Antibody substitutions against a bacterial cytotoxin

The target is a bacterial cytotoxin: MEFIFTDRFKKSYKKLSKDEQKALHKKLSLMSRNTHHPSLRTKKVQGTNDIFECSVSMSIRMTWKYDRESIVLRVVGKHDEVLKNP

The starting antibody Fv, numbered sequentially along each chain, is: VH: QVQLVQSGAEVKKPGSSVKVSCRASGGPFSDYTFSWVRQAPGQGLEWMGGIDPFVGITHYAQKFQGRVTITADASTSTAYMELSSLRSEDTAVYYCARTRYGRSSDDDGSSNKEGYWGQGTLVTVSS VL: AIRMTQSPSSVSASVGDRVTITCRASQSVSIALAWYQQKPGKAPKLLIYSAGILQSGVPSRFSGSGSGTDFTLTISSLQPEDFATYYCQQRYGYPYTFGPGTKVDIK

Computed backbone of the complex, before any changes:
């Protein structure tokens, strides 16, 4: 499945440190092969029908949704900030 | 309009390497996934691999793993495919393709599909 | 890798005929299936993506259907410019494998 990079995701990605970006790249590589890979810890965001979250690192999360055969990446950042507006 | 222009035809000896370029124009380079597909004479299409240039993630068909390297240079809007340890059965036309099922300026993932292909690059491997 | 098959391997048809090409995947690919047209000496052209969505600029006589493992491309009334080879491709999982192709020739 292919990624769609939203402008919101690109903006939040640029705020990550280089180490956080490297961690994200590893998770994106796993996600492109299997969105259910155990290390992603994929969960549906409570209160939504179609938004998912996964773990990038201990403190960093990202949210995404499916659009047909694509993965729409919505935002990445600190856990509490991401989940306030997923 | 989107245009994918590939480097010219090449004649190579067995055991050497080839690097094919694919220069993209029209639209933000990093918003698209690029794929490399080859076609041997009289044969079907074979997907080799692809790259997502924004994050630099690559995928390769297992058949080519260890022999193919796909890269992208956003500063020149160019994708590359390098195939090493060439054999006679690597004789084919090599295509780059830009396929994207959506680009979104918002969180809802508004889809905009594209299916652009380069003109192809003939690589001939002969002893 | 997900294996793709196509049927028939070739068909001879007349202008105006309805032509149906099938594509089968070795496992479910959901709706992640594309159809391409290729004429001799030219790059493939995307006709249909997501199983049934017509690419912009493609004539409405082309349609696609199916999900899971079984997919169909239909040309409702064959035109002279439709003589080509048609390929399906799954885009569900890497590697994004193609079907072997179906050649449509003039009778």
């Amino acid at each position: 499945m292919e990624f769609i990079f939203t402008d919101r995701f690109k903006k939040s990605y640029k705020k990550l440190s280089k180490d956080e970006q490297k961690a994200l790249h590893k998770k994106l590589s796993l996600m492109s092969r299997n969105t259910h890979h155990p290390s992603l810890r994929t969960k549906k965001v409570q209160g939504t029908n179609d938004i998912f979250e996964c773990s990038v690192s201990m403190s960093i999360r990202m949210t995404w949704k499916y659009d047909r055969e694509s993965i729409v990446l919505r935002v990445v950042g600190k856990h509490d900030e991401v989940l306030k507006n997923p | 309009q989107v245009q994918l222009v590939q480097s010219g035809a090449e004649v190579k000896k067995p055991g050497s390497s080839v690097k094919v370029s694919c220069r993209a124009s029209g639209g933000p380079f990093s918003d698209y996934t690029f794929s490399w597909v080859r076609q041997a004479p009289g044969q079907g299409l074979e997907w080799m691999g692809g790259i997502d240039p924004f994050v630099g993630i690559t995928h390769y068909a297992q058949k080519f793993q260890g022999r193919v390297t796909i890269t992208a240079d956003a500063s020149t809007s160019t994708a590359y495919m390098e195939l090493s340890s060439l054999r006679s059965e690597d004789t084919a036309v090599y295509y780059c393709a830009r396929t994207r099922y959506g680009r979104s300026s918002d969180d809802d993932g508004s889809s905009n599909k594209e299916g652009y292909w380069g003109q192809g690059t003939l690589v001939t491997v002969s002893s | 890798a997900i294996r793709m098959t196509q049927s028939p391997s070739s068909v001879s048809a007349s202008v105006g005929d309805r032509v149906t090409i099938t594509c089968r995947a070795s496992q479910s690919v959901s709706i992640a299936l594309a159809w391409y047209q290729q004429k001799p000496g030219k790059a493939p052209k995307l006709l249909i993506y997501s199983a049934g969505i017509l690419q912009s600029g493609v004539p409405s006589r082309f349609s696609g259907s199916g999900s899971g493992t079984d997919f169909t491309l239909t040309i409702s009334s064959l035109q002279p410019e439709d003589f080509a080879t048609y390929y399906c491709q799954q885009r569900y999982g890497y590697p994004y494998t193609f079907g072997p192709g179906t050649k449509v020739d003039i009778k």

Every structure and binding outcome here is a computer prediction, not a measurement.

Round 1. As a result of heavy-chain D108G and S111A, predicted affinity holds. In CDR-H3, position 108 only grazes the target either way, and A111 trades serine's hydrogen bond to target D67 for one through its backbone. Both side chains seem dispensable, and the starting design remains the incumbent.

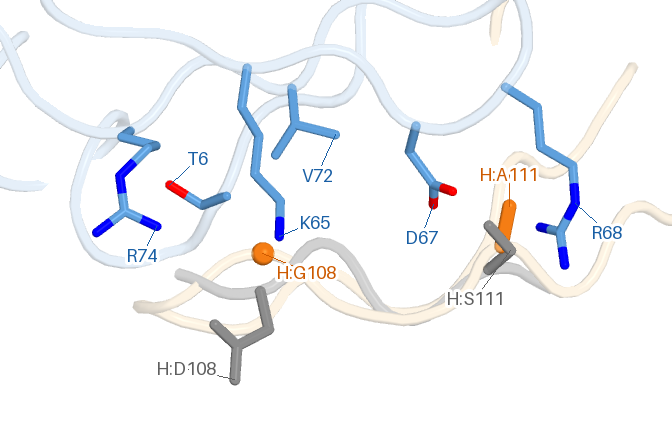
Heavy-chain D108G and S111A near target K65, D67 and R74, with old side chains gray, new ones orange and target residues blue. Throughout, dashed lines are the polar contacts of just the one model drawn; the text goes by what most predictions agree on, which may be fewer bonds.

Round 2. Relative to the incumbent, heavy-chain Y101F, R103K and D108T with light-chain I53T make the predicted interaction neither stronger nor weaker. CDR-H3 position 101 leaves target E69, positions 103 and 108 lose faint contacts, and T53 in CDR-L2 loosens against target R68. These contacts apparently contribute little, and the incumbent stays.

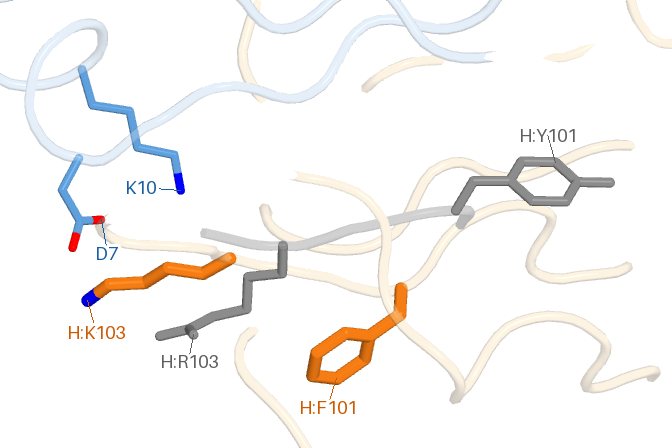
Heavy-chain Y101F and R103K with target D7 and K10, the old binder overlaid on the new pose.

Round 3. Heavy-chain V55R and light-chain A32K make the antibody a far poorer predicted binder, and are dropped. The variant has no reliable pose to inspect. In the incumbent, CDR-H2's V55 nestles among target F5, H25 and L28, and CDR-L1's A32 rests against target E69. A long, charged side chain may not fit either place.

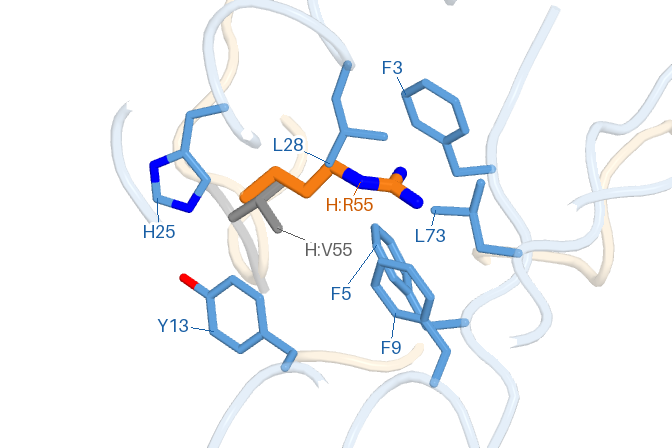
Heavy-chain V55R near target F5, H25 and L28, the variant overlaid on the earlier pose.

Round 4. With heavy-chain V55L, D108G and N112S and light-chain Y96L, predicted affinity decreases. The longer L55 reaches target Y13 but gives up L28. In CDR-L3, L96 loses tyrosine's hydrogen bond to the target M1 backbone and its contact with E2. Either loss could be responsible, since positions 108 and 112 hardly engage the target. We keep the incumbent.

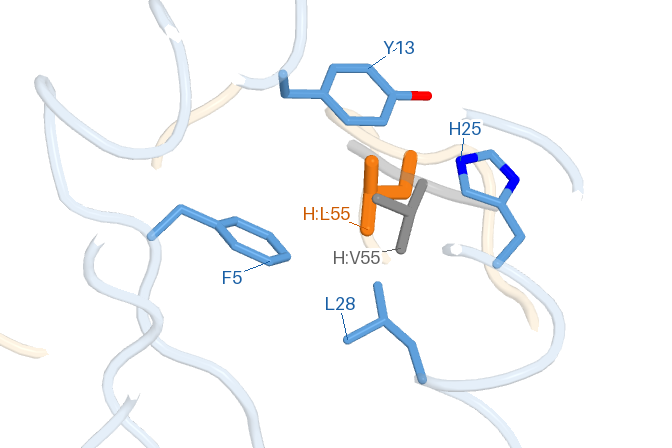
Heavy-chain V55L with target F5, Y13, H25 and L28.

Round 5. Heavy-chain V55L and light-chain R91F make the predicted interaction far weaker. L55 now misses both target H25 and L28. In CDR-L3, R91 forms a salt bridge with target E2, which the uncharged F91 cannot replace by leaning on E69. Both substitutions are suspects, and neither is kept.

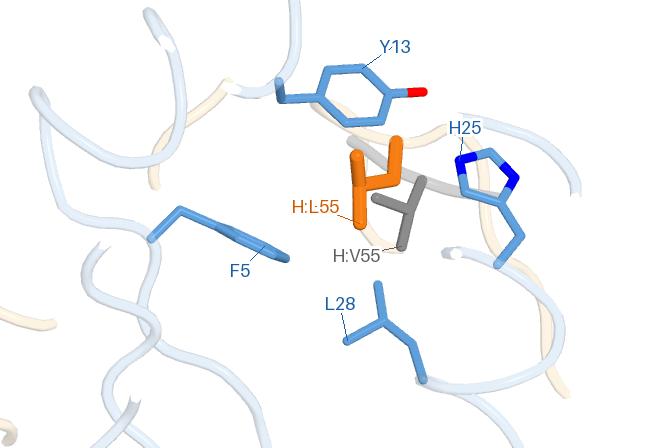
Heavy-chain V55L among target F5, Y13, H25 and L28.

Round 6. Heavy-chain D31G and light-chain Y96P yield a much poorer predicted binder, so the incumbent stands. No trustworthy pose emerges. Glycine cannot supply CDR-H1's salt bridge to target K10, and proline lacks the aromatic ring that meets target E2, so the pair may remove anchors from both chains.

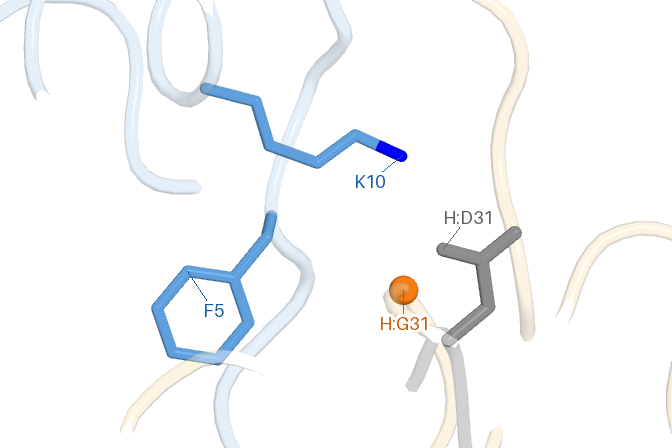
Heavy-chain D31G with target F5 and K10.

Round 7. After heavy-chain Y101G and light-chain L33R, predicted affinity holds and the incumbent remains. Position 101 again leaves target E69, which CDR-L1 position 33 only brushes either way. Light-chain R91 loses its salt bridge to target E2, but new backbone hydrogen bonds, from R91 to target M1 and heavy-chain R100 to E2, may compensate.

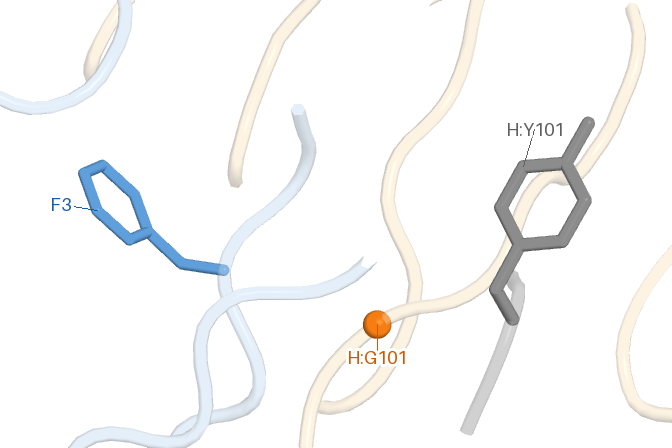
Heavy-chain Y101G with target F3, the old binder overlaid on the new pose.

Round 8. Heavy-chain I57W and D108I make the predicted interaction far weaker, and are discarded. In CDR-H2, I57 touches target L28, while tryptophan also spreads over F3, H25 and S29. I108 settles against target D67. The added contacts do not explain the loss, though tryptophan may crowd the helix.

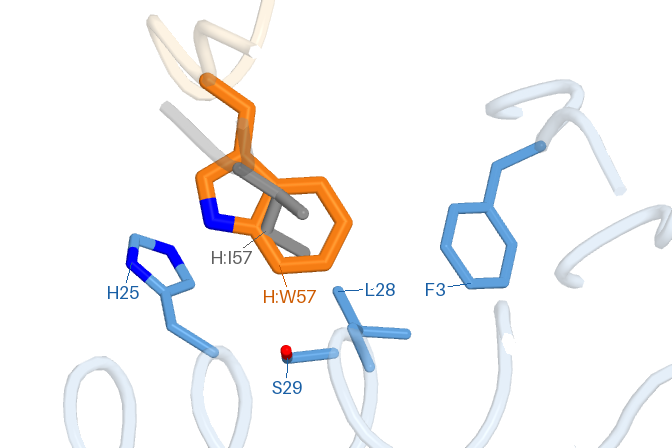
Heavy-chain I57W with target F3, H25, L28 and S29.

Round 9. Heavy-chain R103Y, S105D and S111A with light-chain Y92L make a better predicted binder. Where R103 merely grazes target I4, tyrosine lies across I4, T6 and V72 and hydrogen-bonds to K65. In CDR-L3, L92 keeps the backbone bond to target M1 and adds a hydrophobic contact with it. D105 and A111 make no lasting contact. Better packing is a plausible cause, and all four enter the new incumbent.

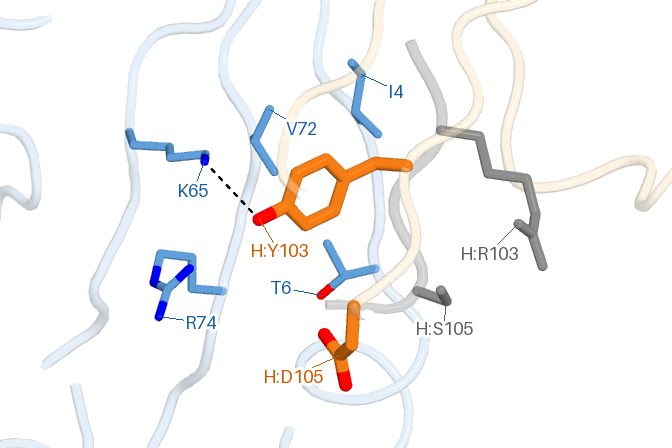
Heavy-chain R103Y and S105D with target I4, T6, K65, V72 and R74, the old binder overlaid on the new pose.

Round 10. As a result of heavy-chain D108G and light-chain Y96F, predicted affinity increases, and both are carried forward. F96 loses the hydrogen bond to target M1 but stays against E2, suggesting that the ring matters more than the hydroxyl. G108 only skims target K65, although its flexibility may help heavy-chain A111 form a backbone bond to target D67.

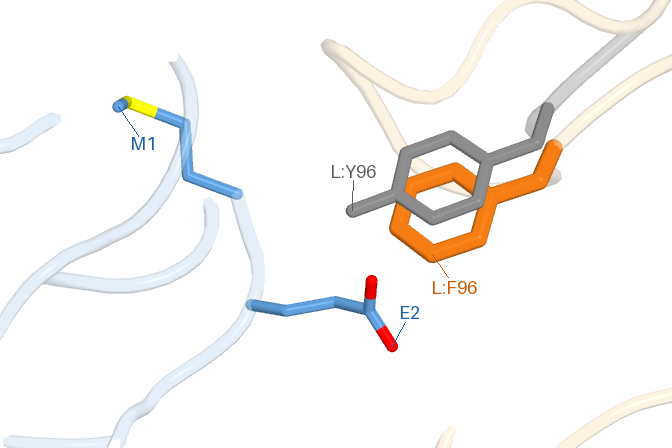
Light-chain Y96F with target M1 and E2.

Round 11. Heavy-chain D31N, V55L, Y103K and K113S make the predicted interaction far weaker, and the incumbent stays. N31 replaces the salt bridge to target K10 with hydrogen bonds to K10 and the F5 backbone. L55 again loses target L28, K103 abandons tyrosine's contacts, and S113 loses a faint touch on E2. The pose also shifts, so blame is hard to assign.

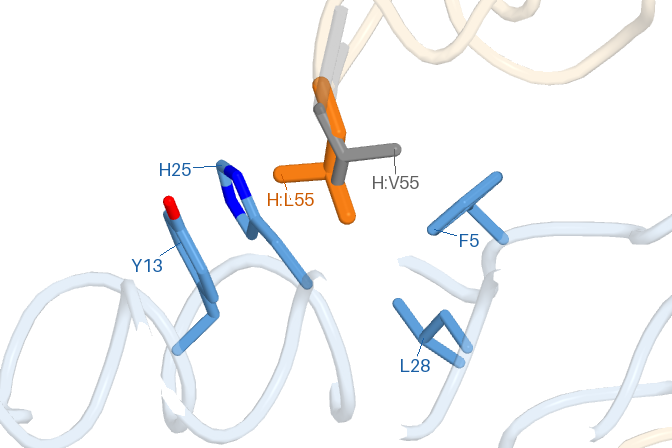
Heavy-chain V55L beside target F5, Y13, H25 and L28.

Round 12. Heavy-chain Y32S and D52A make a better predicted binder, which becomes the incumbent. CDR-H1 position 32 stays clear of the target either way. In CDR-H2, A52 keeps the contact with target F5 without pressing a charge against its ring, a likely advantage, though not tested alone. Heavy-chain F54 also reaches target F9, and light-chain Y94 bonds to the target M1 backbone.

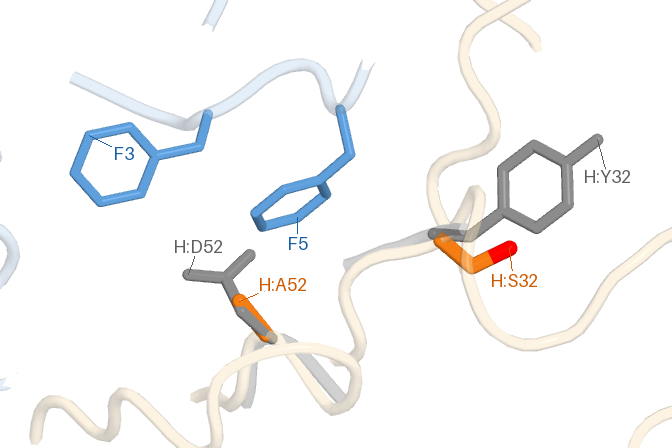
Heavy-chain D52A and Y32S with target F3 and F5.

Round 13. With light-chain S50P and R91E, predicted affinity falls sharply, and both are rejected. In CDR-L2, proline gives up serine's hydrogen bond to target E69 and rests against R68. E91 places a negative charge beside target E2, probably turning attraction into repulsion.

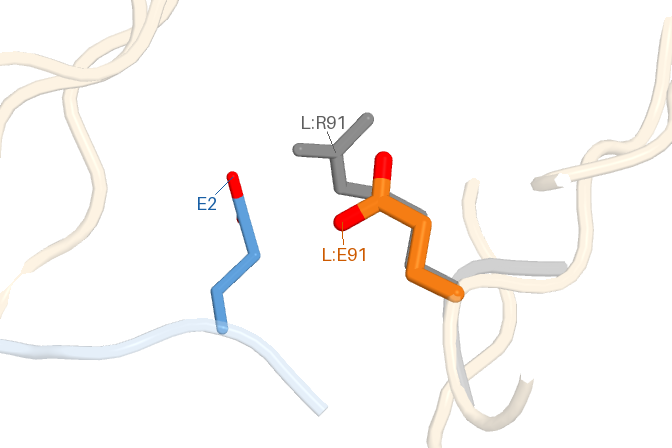
Light-chain R91E with target E2.

Round 14. Heavy-chain F54Y and light-chain R91H make the predicted interaction far weaker, leaving the incumbent in place. Y54 bonds to the target K10 backbone but loses F9 and K14 on the same helix. H91, shorter and mostly neutral, turns from target E2 to E69. The R91 salt bridge is gone, as is one that heavy-chain D105 makes with target R74 in the incumbent.

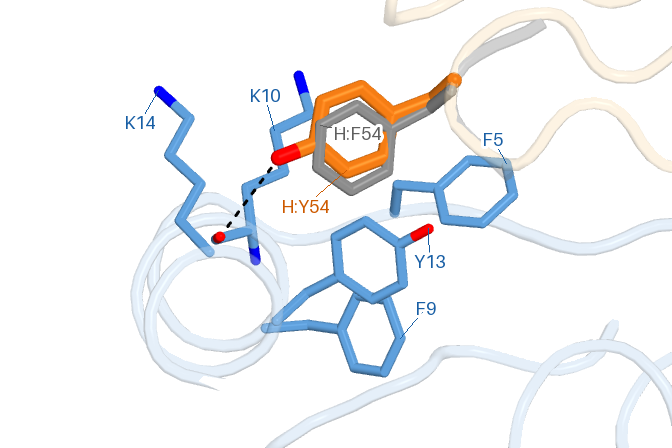
Heavy-chain F54Y with target F5, F9, K10, Y13 and K14.

Round 15. Heavy-chain S30D and S110R make an equivalent predicted binder, and are not adopted. In CDR-H1, D30 turns a hydrogen bond with target K10 into a salt bridge. In CDR-H3, R110 pairs with target D67 but approaches the positive R68, which may offset the new attractions.

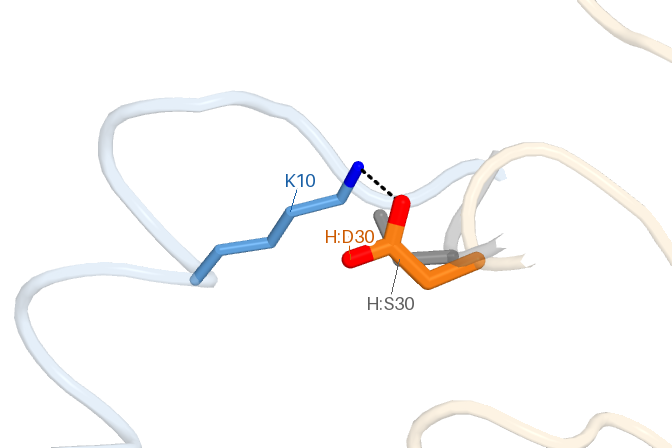
Heavy-chain S30D with target K10.

Round 16. As a result of heavy-chain Y103R and A111S, predicted affinity holds, and the incumbent stays. These reversions give up contact with target I4, T6 and V72 and restore a side-chain bond to D67. The changes may cancel, or round 9's gain may owe more to heavy-chain S105D or light-chain Y92L.

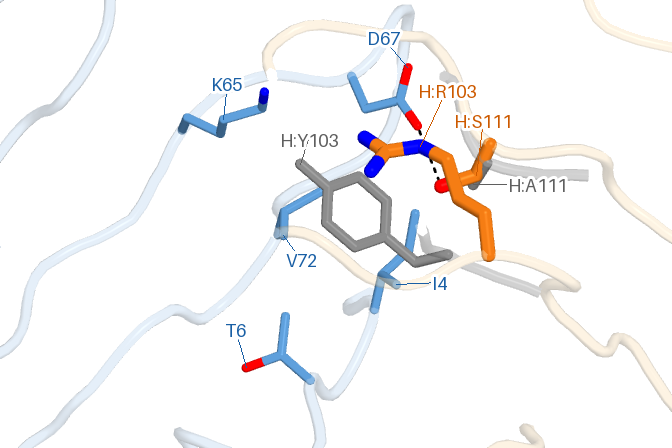
Heavy-chain A111S and Y103R with target I4, T6, K65, D67 and V72.

Round 17. Heavy-chain T33N and H59Y with light-chain I31K and R91H make the predicted interaction weaker, and are dropped. CDR-H1's N33 moves a hydrogen bond from target E2 to the F3 backbone, while CDR-H2's Y59 preserves the bond to target S32. CDR-L1's K31 leaves target R68, and H91 again lacks the salt bridge. A looser hold on E2 is a likely contributor.

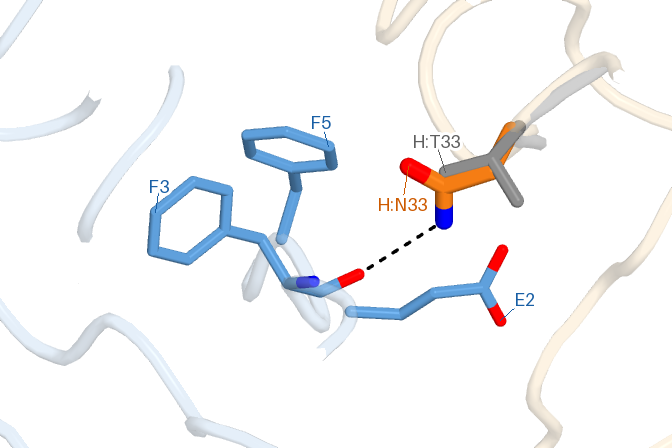
Heavy-chain T33N with target E2, F3 and F5.

Round 18. Heavy-chain S30H and F54Y make an equivalent predicted binder, so the incumbent stands. H30 gives up the hydrogen bond to target K10, and Y54 again loses F9 and K14. That tolerance points to light-chain R91H as the main cause of round 14's loss.

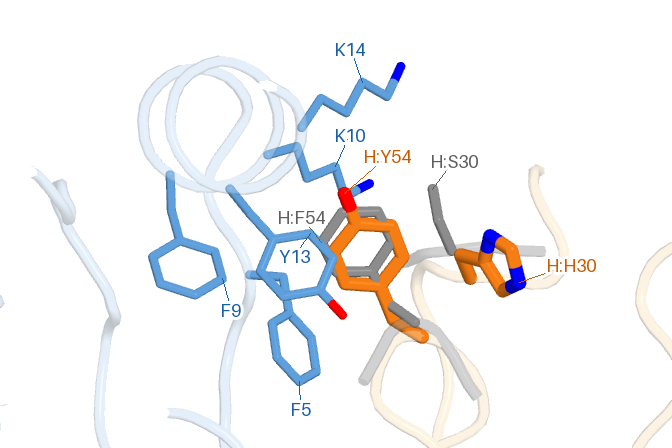
Heavy-chain F54Y and S30H with target F5, F9, K10, Y13 and K14.

The best design is round 12's, predicted to bind far better than the start, with a confidently modelled interface. It carries heavy-chain Y32S, D52A, R103Y, S105D, D108G and S111A, and light-chain Y92L and Y96F.

Its sequence is: VH: QVQLVQSGAEVKKPGSSVKVSCRASGGPFSDSTFSWVRQAPGQGLEWMGGIAPFVGITHYAQKFQGRVTITADASTSTAYMELSSLRSEDTAVYYCARTRYGYSDDDGGSANKEGYWGQGTLVTVSS VL: AIRMTQSPSSVSASVGDRVTITCRASQSVSIALAWYQQKPGKAPKLLIYSAGILQSGVPSRFSGSGSGTDFTLTISSLQPEDFATYYCQQRLGYPFTFGPGTKVDIK

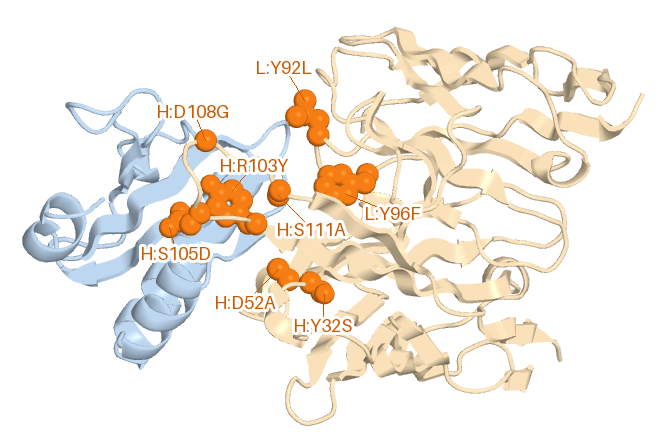
The final complex, with the target pale blue, the binder pale orange and side chains that differ from the start as orange spheres.

So what does this target want? Substitutions always come in groups here, so single-position preferences are inferences. At the target's N-terminal M1 and E2, the predictions favor light-chain arginine at 91, leucine at 92 and an aromatic ring at 96, supported by heavy-chain T33. Over target F5, Y13 and L28, they favor nonpolar heavy-chain residues: alanine at 52, an aromatic at 54, and compact valine and isoleucine at 55 and 57. Target K10 suits an acidic heavy-chain D31, and target E69 a hydrogen bond from light-chain S50. CDR-H3 is more forgiving.

The predictions argue against enlarging heavy-chain 55 or 57, removing the charge at heavy-chain 31, or losing the ring at light-chain 96. Above all, they favor keeping light-chain R91, since every variant that replaces it is predicted to bind worse.